# Minibinder designs against a bacterial GCN5-related N-acetyltransferase

Target sequence: MPLTWREATAADLPLLAEWNHQLIRDEGHRNAMTVPELIERMQGWLRAEYQAIVFCAAGEPVAYALYRHDDESLYLRQFFVRRDRRRLGLGRAAITALRHEIWPQETRLTLDVLCGNTAGIAFWHAVGYRDYCLTLEIPPA

Starting binder: MSELERLIELALIILEKNVRIYRRLSRKPRVSNANPRIFERFIEGYERTVEKHMEQLRAHRGEDSERLLRRAERLLRSIRSLRREIERRMRRGR

Here is the predicted structure of the unmutated complex.
């Protein structure tokens, strides 16, 4: 089943926000935003610096990527594959499409991943990312 | 403003921003020389989308439709100008 892609439009906002809500849970973030609040945030990102791609298989949306172009790099903020479509190689195929068909070539690619997200870290290493730096914190009282 | 007009206004705002992104990227020597087909595909898609929205506005004739149509027309001219700039660079790169 070939993977296709298109740029997200405003009509996709409810879908993207629902997937973002699931992504927050999958990665263990303590973000309590509701789907309507996530719609507003996603809309704000698309109005400002971000673009989003929706990936489809057999005519059905299966994944999305949200990214922005910085001066010297391309930052991937969110990437999500539908929970019922995982472990089928779609994630790797989507990153391959981003790198070879969608994103400008010869640019540094960056992202952030939570330290506790070991499955996510393993995926990113497998598709070619490597560790660059650590963000350390002193949590508030 | 009607629901259709609100959706089109949002789409135009996002498209205006995306066109600015691709104009900036197209002027970087390494990026534009490496993959002009990527820019072409996105820019052609934006042109078709704006044309579709203009058709919708002409048919809708709501309170804000004429204002939004003028905004879309300006955006369409900007998109076409960017497309010509990218095409010229492709020919020079041969």
């Amino acid at each position: 089943m070939p993977l296709t892609w298109r740029e997200a439009t405003a009509a996709d906002l409810p879908l993207l926000a629902e997937w973002n809500h699931q992504l927050i849970r999958d990665e263990g973030h303590r973000n309590a935003m509701t789907v309507p609040e996530l719609i507003e945030r996603m809309q704000g990102w698309l109005r400002a610096e971000y673009q989003a791609i929706v990936f489809c298989a057999a005519g059905e949306p299966v994944a999305y990527a949200l990214y922005r172009h910085d001066d010297e790099s391309l930052y991937l903020r969110q990437f999500f594959v539908r929970r019922d479509r995982r472990r089928l190689g779609l994630g790797r195929a989507a990153i391959t499409a981003l790198r070879h068909e969608i994103w400008p070539q010869e640019t540094r690619l960056t992202l952030d991943v939570l330290c506790g997200n070991t499955a996510g870290i393993a995926f990113w290493h497998a598709v070619g990312y490597r560790d660059y730096c650590l963000t350390l914190e002193i949590p508030p009282a | 403003m009607s629901e259709l007009e609100r959706l089109i206004e949002l789409a135009l705002i996002i498209l205006e921003k995306n066109v600015r992104i691709y104009r900036r990227l197209s002027r970087k020597p390494r990026v534009s020389n490496a993959n002009p087909r990527i820019f072409e595909r996105f820019i052609e898609g934006y042109e078709r989308t704006v044309e579709k929205h203009m058709e919708q506005l002409r048919a809708h004739r709501g309170e804000d439709s004429e204002r939004l149509l003028r905004r879309a027309e300006r955006l369409l001219r900007s998109i076409r100008s960017l497309r010509r700039e990218i095409e010229r660079r492709m020919r020079r790169g041969r």

All structures and outcomes here came from computational prediction, and none was measured experimentally.

## Design 1: L10->V, I21->T, R84->A

Replacing L10->V, I21->T and R84->A in the starting binder left predicted affinity about the same. In binder helix 1, L10 had rested against target A10, Q43 and R47, whereas the shorter valine reached only Q43. T21 kept isoleucine's contact with target H69, and position 84 in helix 3 stayed off the interface. Binder A34 gained contact with target Q105. The starting binder remained the current lead.

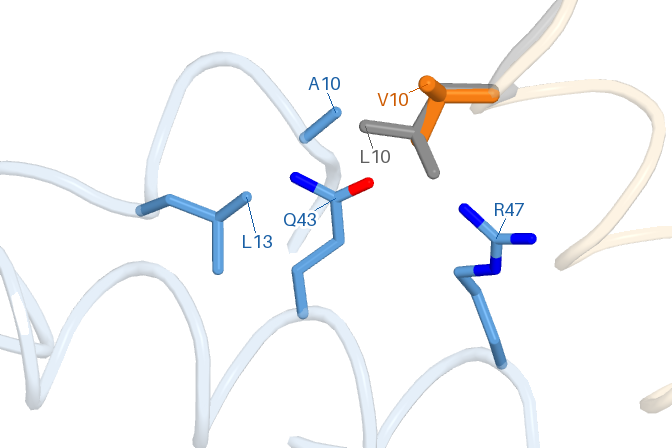
Binder L10->V near target A10, L13, Q43 and R47, with the old side chain gray, the new one orange and target residues blue. Throughout, dashed lines are the polar contacts of just the one model drawn; the text goes by what most predictions agree on, which may be fewer bonds.

## Design 2: E51->M

The binder replacement E51->M made no appreciable difference to predicted affinity. Neither glutamate nor methionine at this helix 2 position held a contact with the target, which probably explained why the charge was dispensable. It was not kept.

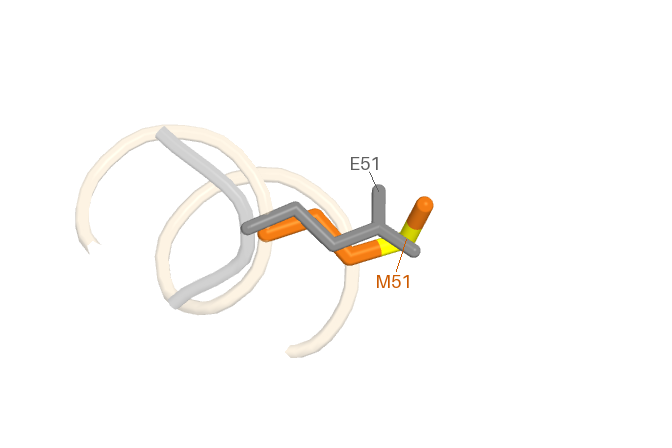
Binder E51->M, with no target residue close enough to draw.

## Design 3: F42->Y

Predicted affinity was lower with F42->Y, which was discarded. F42, in binder helix 2, had nestled among target W5, E7, I53 and I102. Tyrosine retained W5 and E7 but lost both isoleucines, suggesting that its hydroxyl suited this largely nonpolar patch poorly. Binder Y46 also lost its hydrogen bond to target Q51, and binder I14 its contact with target R47.

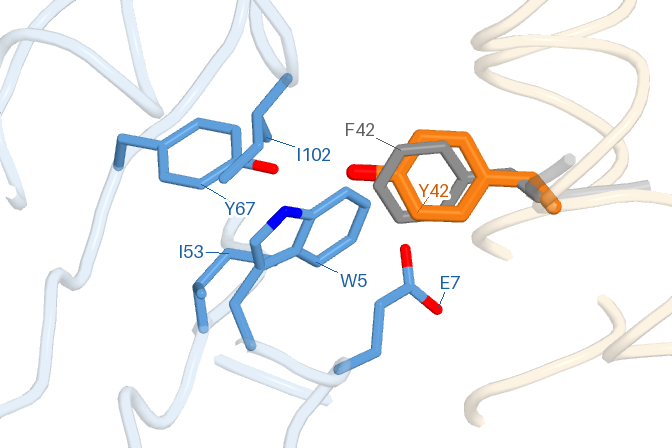
Binder F42->Y with target W5, E7, I53, Y67 and I102.

## Design 4: L25->D

With L25->D in binder helix 1, predicted affinity was much lower. Leucine had lain against the target strand residue H69, and aspartate hydrogen-bonded to it instead. Binder Y22 gained a hydrogen bond to target E7 but stopped packing against Q51, while binder K28 and I14 lost their contacts with target D71 and R47, respectively. The new bonds apparently could not repay the lost packing and the cost of partly burying a charge. Leucine stayed.

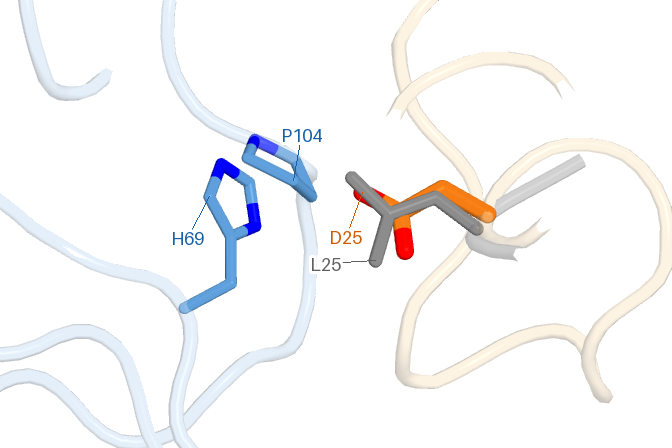
Binder L25->D beside target H69 and P104.

## Design 5: R24->N

R24->N left predicted affinity essentially unchanged. Arginine had reached from binder helix 1 to hydrogen-bond with the backbone of target H69, while the shorter asparagine made no lasting contact. That bond seemed to contribute little, and the current lead stood.

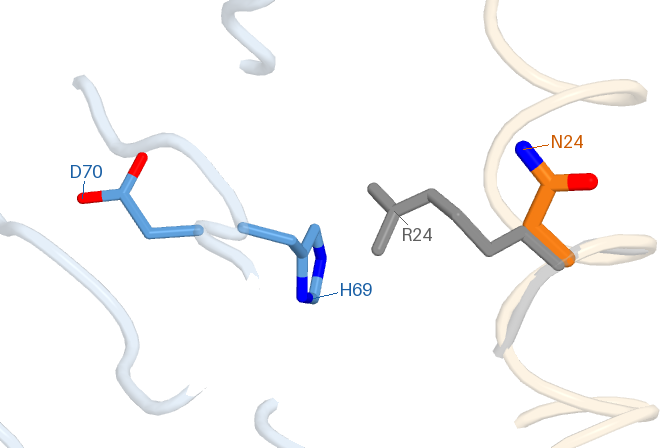
Binder R24->N near target H69 and D70.

## Design 6: R24->T

Predicted affinity also held level with R24->T. Threonine likewise gave up the binder's hydrogen bond to the target H69 backbone and formed nothing in its place. Exposed hydrogen bonds compete with water, which may explain why this one was expendable. R24 was retained.

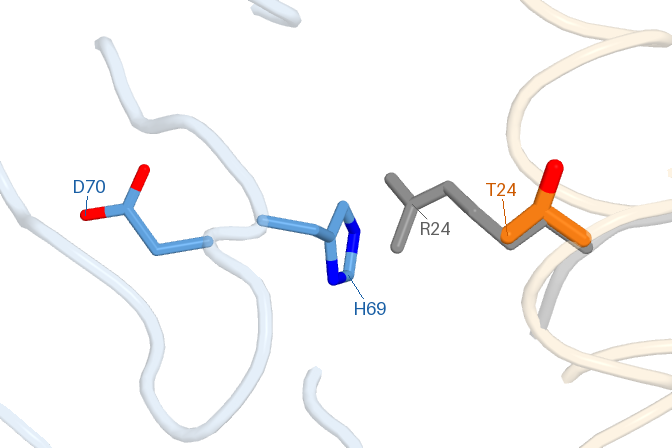
Binder R24->T near target H69 and D70.

## Design 7: K28->R

Exchanging K28->R in the loop after binder helix 1 gave similar predicted affinity. Lysine had hydrogen-bonded to the backbone of target D71. Arginine preserved that bond, leaned against D71 and formed a salt bridge with it. The extra contacts brought no evident benefit, perhaps because pairing charges requires stripping water from both, and the replacement was not adopted.

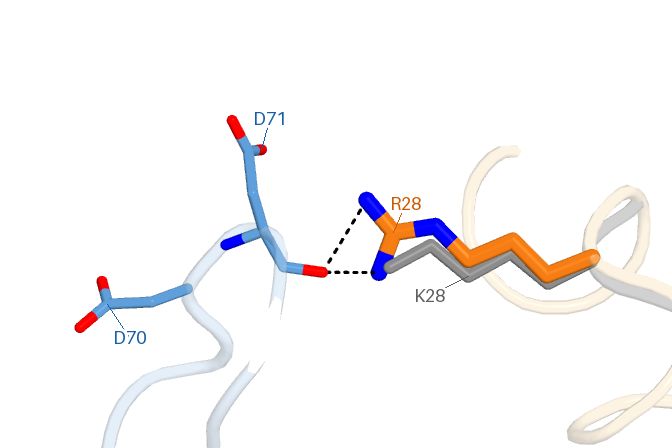
Binder K28->R beside target D70 and D71.

## Design 8: L10->V, L25->W, R30->E

Together, L10->V, L25->W and R30->E made predicted affinity much lower, and all were dropped. Binder V10 only grazed target A10, Q43 and R47. Binder W25 kept leucine's contact with target H69, added a hydrogen bond to it, and extended to P104 and T107. In the binder loop, E30 lost arginine's hydrogen bond to the target E106 backbone.

V10 had been tolerated in design 1, so suspicion fell on the bulky tryptophan or on placing a negative charge near target E106. Their effects could not be separated.

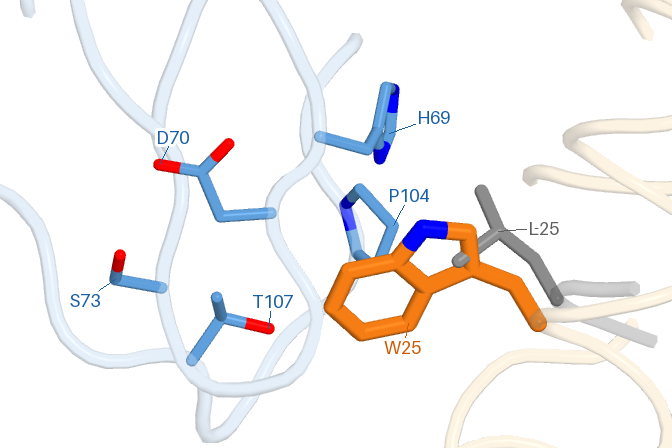
Binder L25->W with target H69, D70, S73, P104 and T107.

## Design 9: K17->Y, R41->Y, F42->L

Predicted affinity was far lower for K17->Y, R41->Y and F42->L. Binder K17, in helix 1, had hydrogen-bonded to the backbone of target L46 and Y50 while lying along R47 and A48. Binder R41 had touched target W5, and F42 had occupied the neighboring nonpolar patch. The variant could not be placed on the target with confidence, leaving its contacts unknown and no single replacement to blame. The current lead was unchanged.

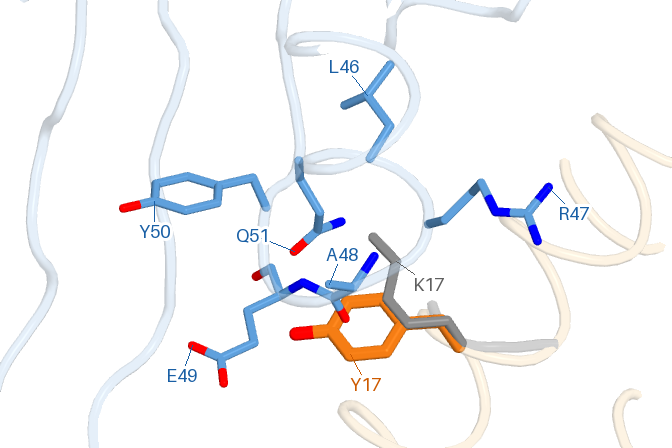
Binder K17->Y, overlaid on the earlier design's pose, near target L46, R47, A48 and Y50.

## Design 10: A34->K, E40->L, K52->E

The combination A34->K, E40->L and K52->E, all in binder helix 2, gave higher predicted affinity. Alanine had only brushed target Q105, whereas lysine reached target E106, lying against it and forming a salt bridge. Binder positions 40 and 52 had no stable target contact before or after. The new charge pair was a plausible cause, although indirect effects of the other replacements could not be excluded. This design became the current lead.

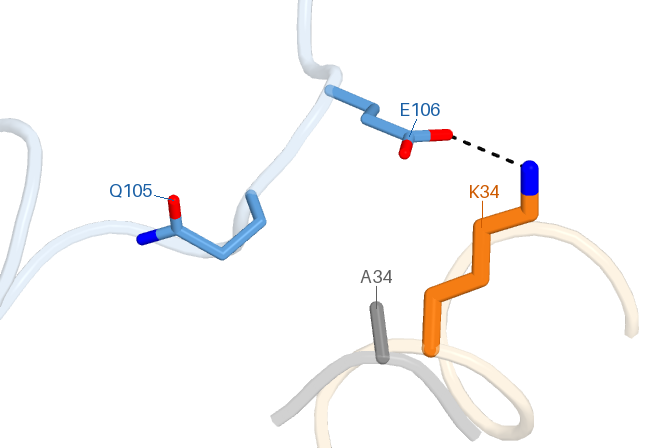
Binder A34->K beside target Q105 and E106.

## Design 11: A11->G, I43->V, E51->M

Adding A11->G, I43->V and E51->M to the current lead scarcely moved predicted affinity. None of the original binder residues had engaged the target, and V43 and M51 in helix 2 stayed clear of it. In helix 1, G11 came just within reach of target A10, and binder L7 settled against the same residue. These peripheral contacts appeared to matter little, and the replacements were set aside.

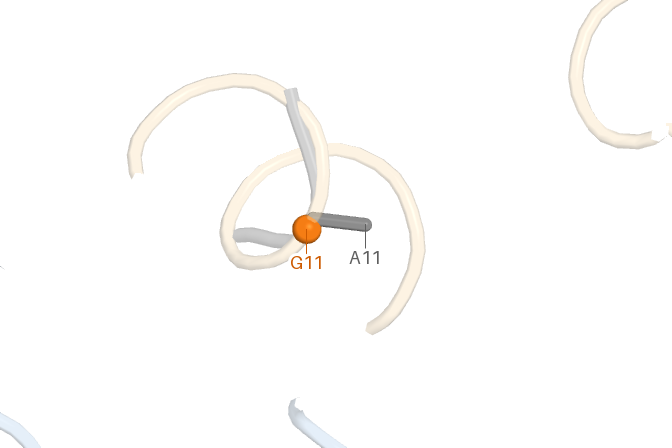
Binder A11->G, with no target residue near enough to show.

## Design 12: K17->R

K17->R alone produced much lower predicted affinity, so lysine was kept. Binder K17 had hydrogen-bonded to the backbone of target L46 and Y50, where a helix gives way to a loop. Arginine bonded to the A48 backbone instead, and its side-chain contacts shifted from R47 and A48 to A48 and E49. Since the charge was preserved, geometry probably mattered: lysine's compact ammonium group seemed to fit among backbone carbonyls in a way the broad, flat guanidinium could not.

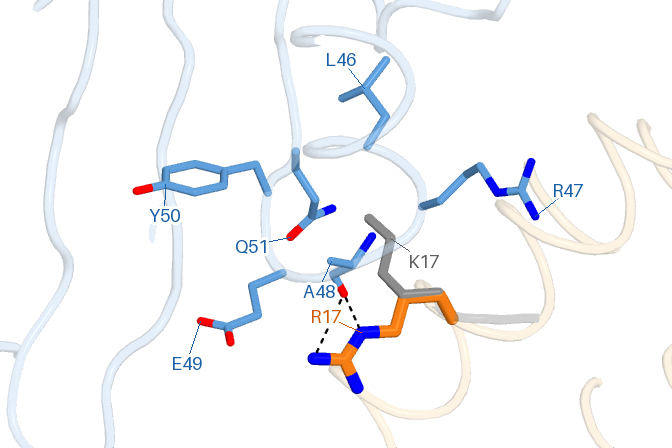
Binder K17->R with target L46, R47, A48, E49 and Y50.

## Design 13: P36->Y

Predicted affinity was higher after P36->Y, and this design became the current lead. Neither residue, near the start of binder helix 2, made a persistent target contact. Nearby, binder K34 shifted from target E106 to Q105, and binder I38 lost contact with target E101. These changes did not explain the gain. Removing proline may have let the helix adopt a more favorable local shape.

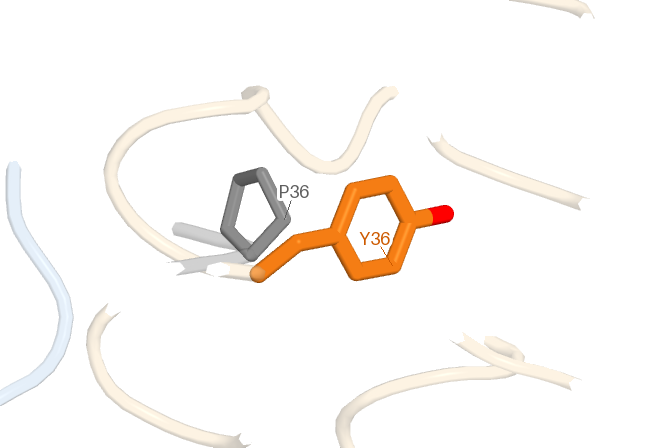
Binder P36->Y, with no target residue within drawing distance.

## Design 14: L7->E

The replacement L7->E had little effect on predicted affinity. Leucine, early in binder helix 1, had only skimmed target A10, and glutamate made no regular contact. The position seemed peripheral enough to accept a charge, and the current lead kept L7.

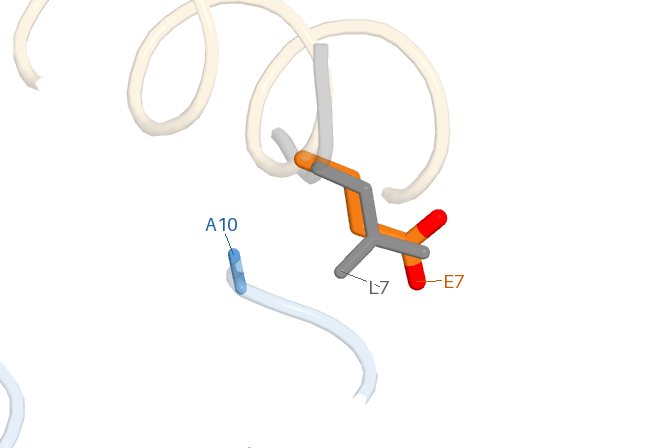
Binder L7->E near target A10.

## Design 15: I14->R, N18->D, K28->Q

Combining I14->R, N18->D and K28->Q left predicted affinity far lower, and none was carried forward. In the current lead, binder I14 lay against target L46 and R47, binder N18 hydrogen-bonded to target E7 and touched Q51, and binder K28 bonded to the target D71 backbone. No reliable binding arrangement emerged for the variant. Repulsion was plausible, with binder R14 near target R47 and binder D18 near target E7, but neither replacement was tested alone.

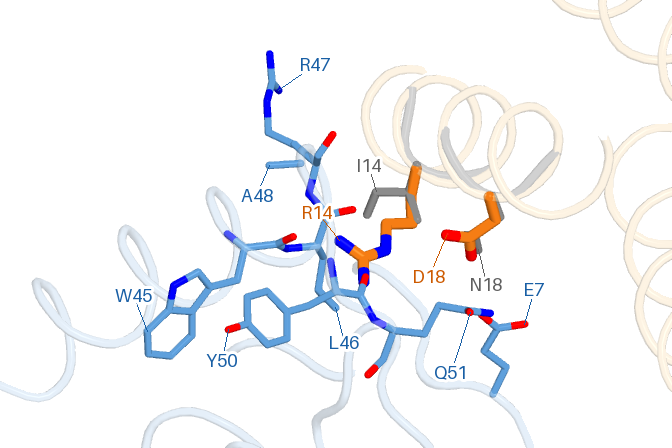
Binder N18->D and I14->R, overlaid on the earlier design's pose, near target E7, L46, R47 and Q51.

## Design 16: L7->E, L10->V, I21->T

With L7->E, L10->V and I21->T in binder helix 1, predicted affinity was comparable to the current lead's. Binder E7 gave up a marginal contact with target A10, and V10 kept target Q43 but lost A10 and R47. Binder T21 held target H69 but not Q51, while binder I38 lost target Q105. As in design 1, smaller side chains at positions 10 and 21 were tolerated. The replacements were not kept.

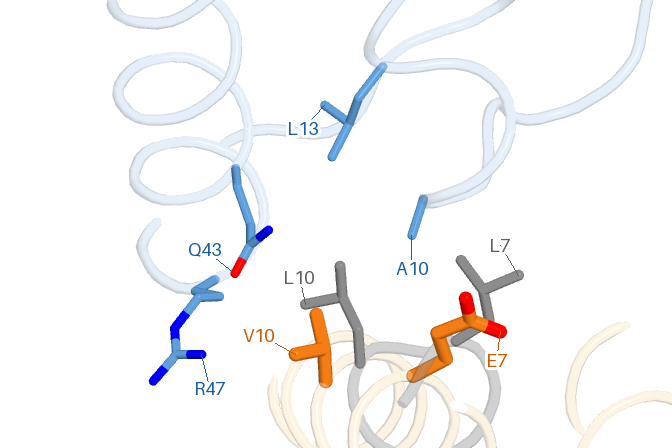
Binder L10->V and L7->E near target A10, L13, Q43 and R47.

## Design 17: K17->R, I38->N, Y46->F

For K17->R, I38->N and Y46->F, predicted affinity was much lower. Binder R17 again traded the backbone bonds to target L46 and Y50 for one to A48, this time adding a salt bridge to E49. In binder helix 2, N38 exchanged isoleucine's contact with target Q105 for hydrogen bonds to the E101 and I102 backbone. Binder F46 still touched target E7 but, lacking the hydroxyl, lost its hydrogen bonds to E7 and Q51. Binder I14 also lost target R47, and binder N18 and I21 drew away from target Q51.

Given design 12, K17->R could have accounted for the drop, leaving the other replacements' effects uncertain. None was adopted.

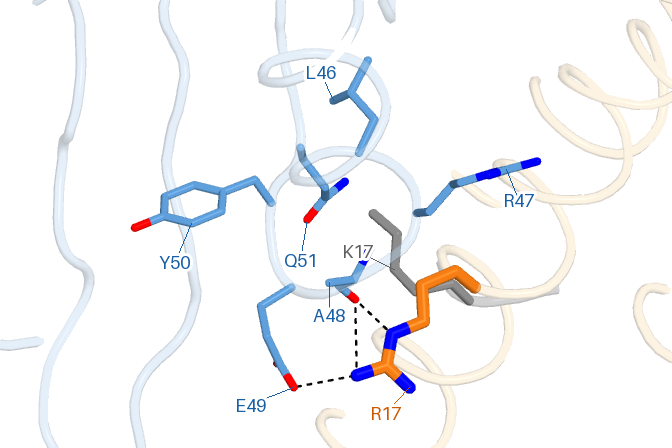
Binder K17->R with target L46, R47, A48, E49 and Y50.

## The resulting binder

Design 13 was the best overall, carrying A34->K, P36->Y, E40->L and K52->E. Its predicted affinity was much higher than the starting binder's, and its interface was modelled with confidence.

Final sequence: MSELERLIELALIILEKNVRIYRRLSRKPRVSNKNYRIFLRFIEGYERTVEEHMEQLRAHRGEDSERLLRRAERLLRSIRSLRREIERRMRRGR

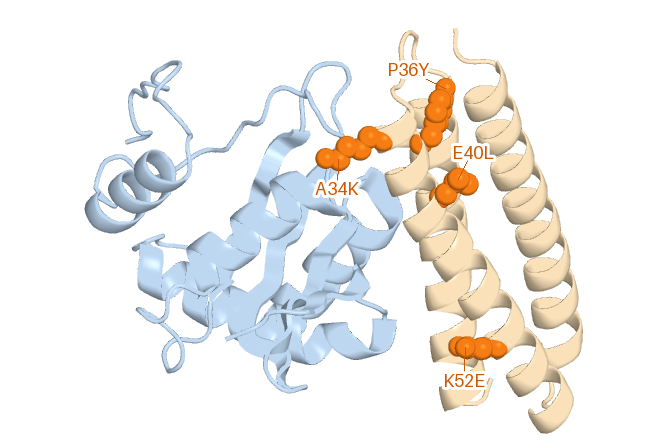
The final complex, with the target pale blue, the binder pale orange and side chains that differ from the start shown as orange spheres.

## What this target wants from a binder

The predictions most clearly favored lysine at binder position 17, bonding to the target L46 and Y50 backbone; leucine at 25, against target H69; and phenylalanine at 42, among target W5, E7, I53 and I102. Arginine at 17 and aspartate at 25 carried large penalties, and tyrosine at 42 also lowered predicted affinity.

The modelled interface also used nonpolar binder I14 against target L46 and R47, and the polar groups of binder N18, Y22 and Y46 around target E7 and Q51. No replacement isolated these roles, but preserving them and avoiding like charges near target R47 and E7 appeared prudent.

Binder positions 7, 10, 21, 24, 28 and 51 tolerated change, although the replacements that kept predicted affinity level offered no advantage. The gains came from helix 2, where the predictions favored K34, L40 and E52 as a group, and tyrosine over proline at 36. Extra hydrogen bonds or salt bridges did not reliably raise predicted affinity, especially when they displaced existing packing or backbone bonds.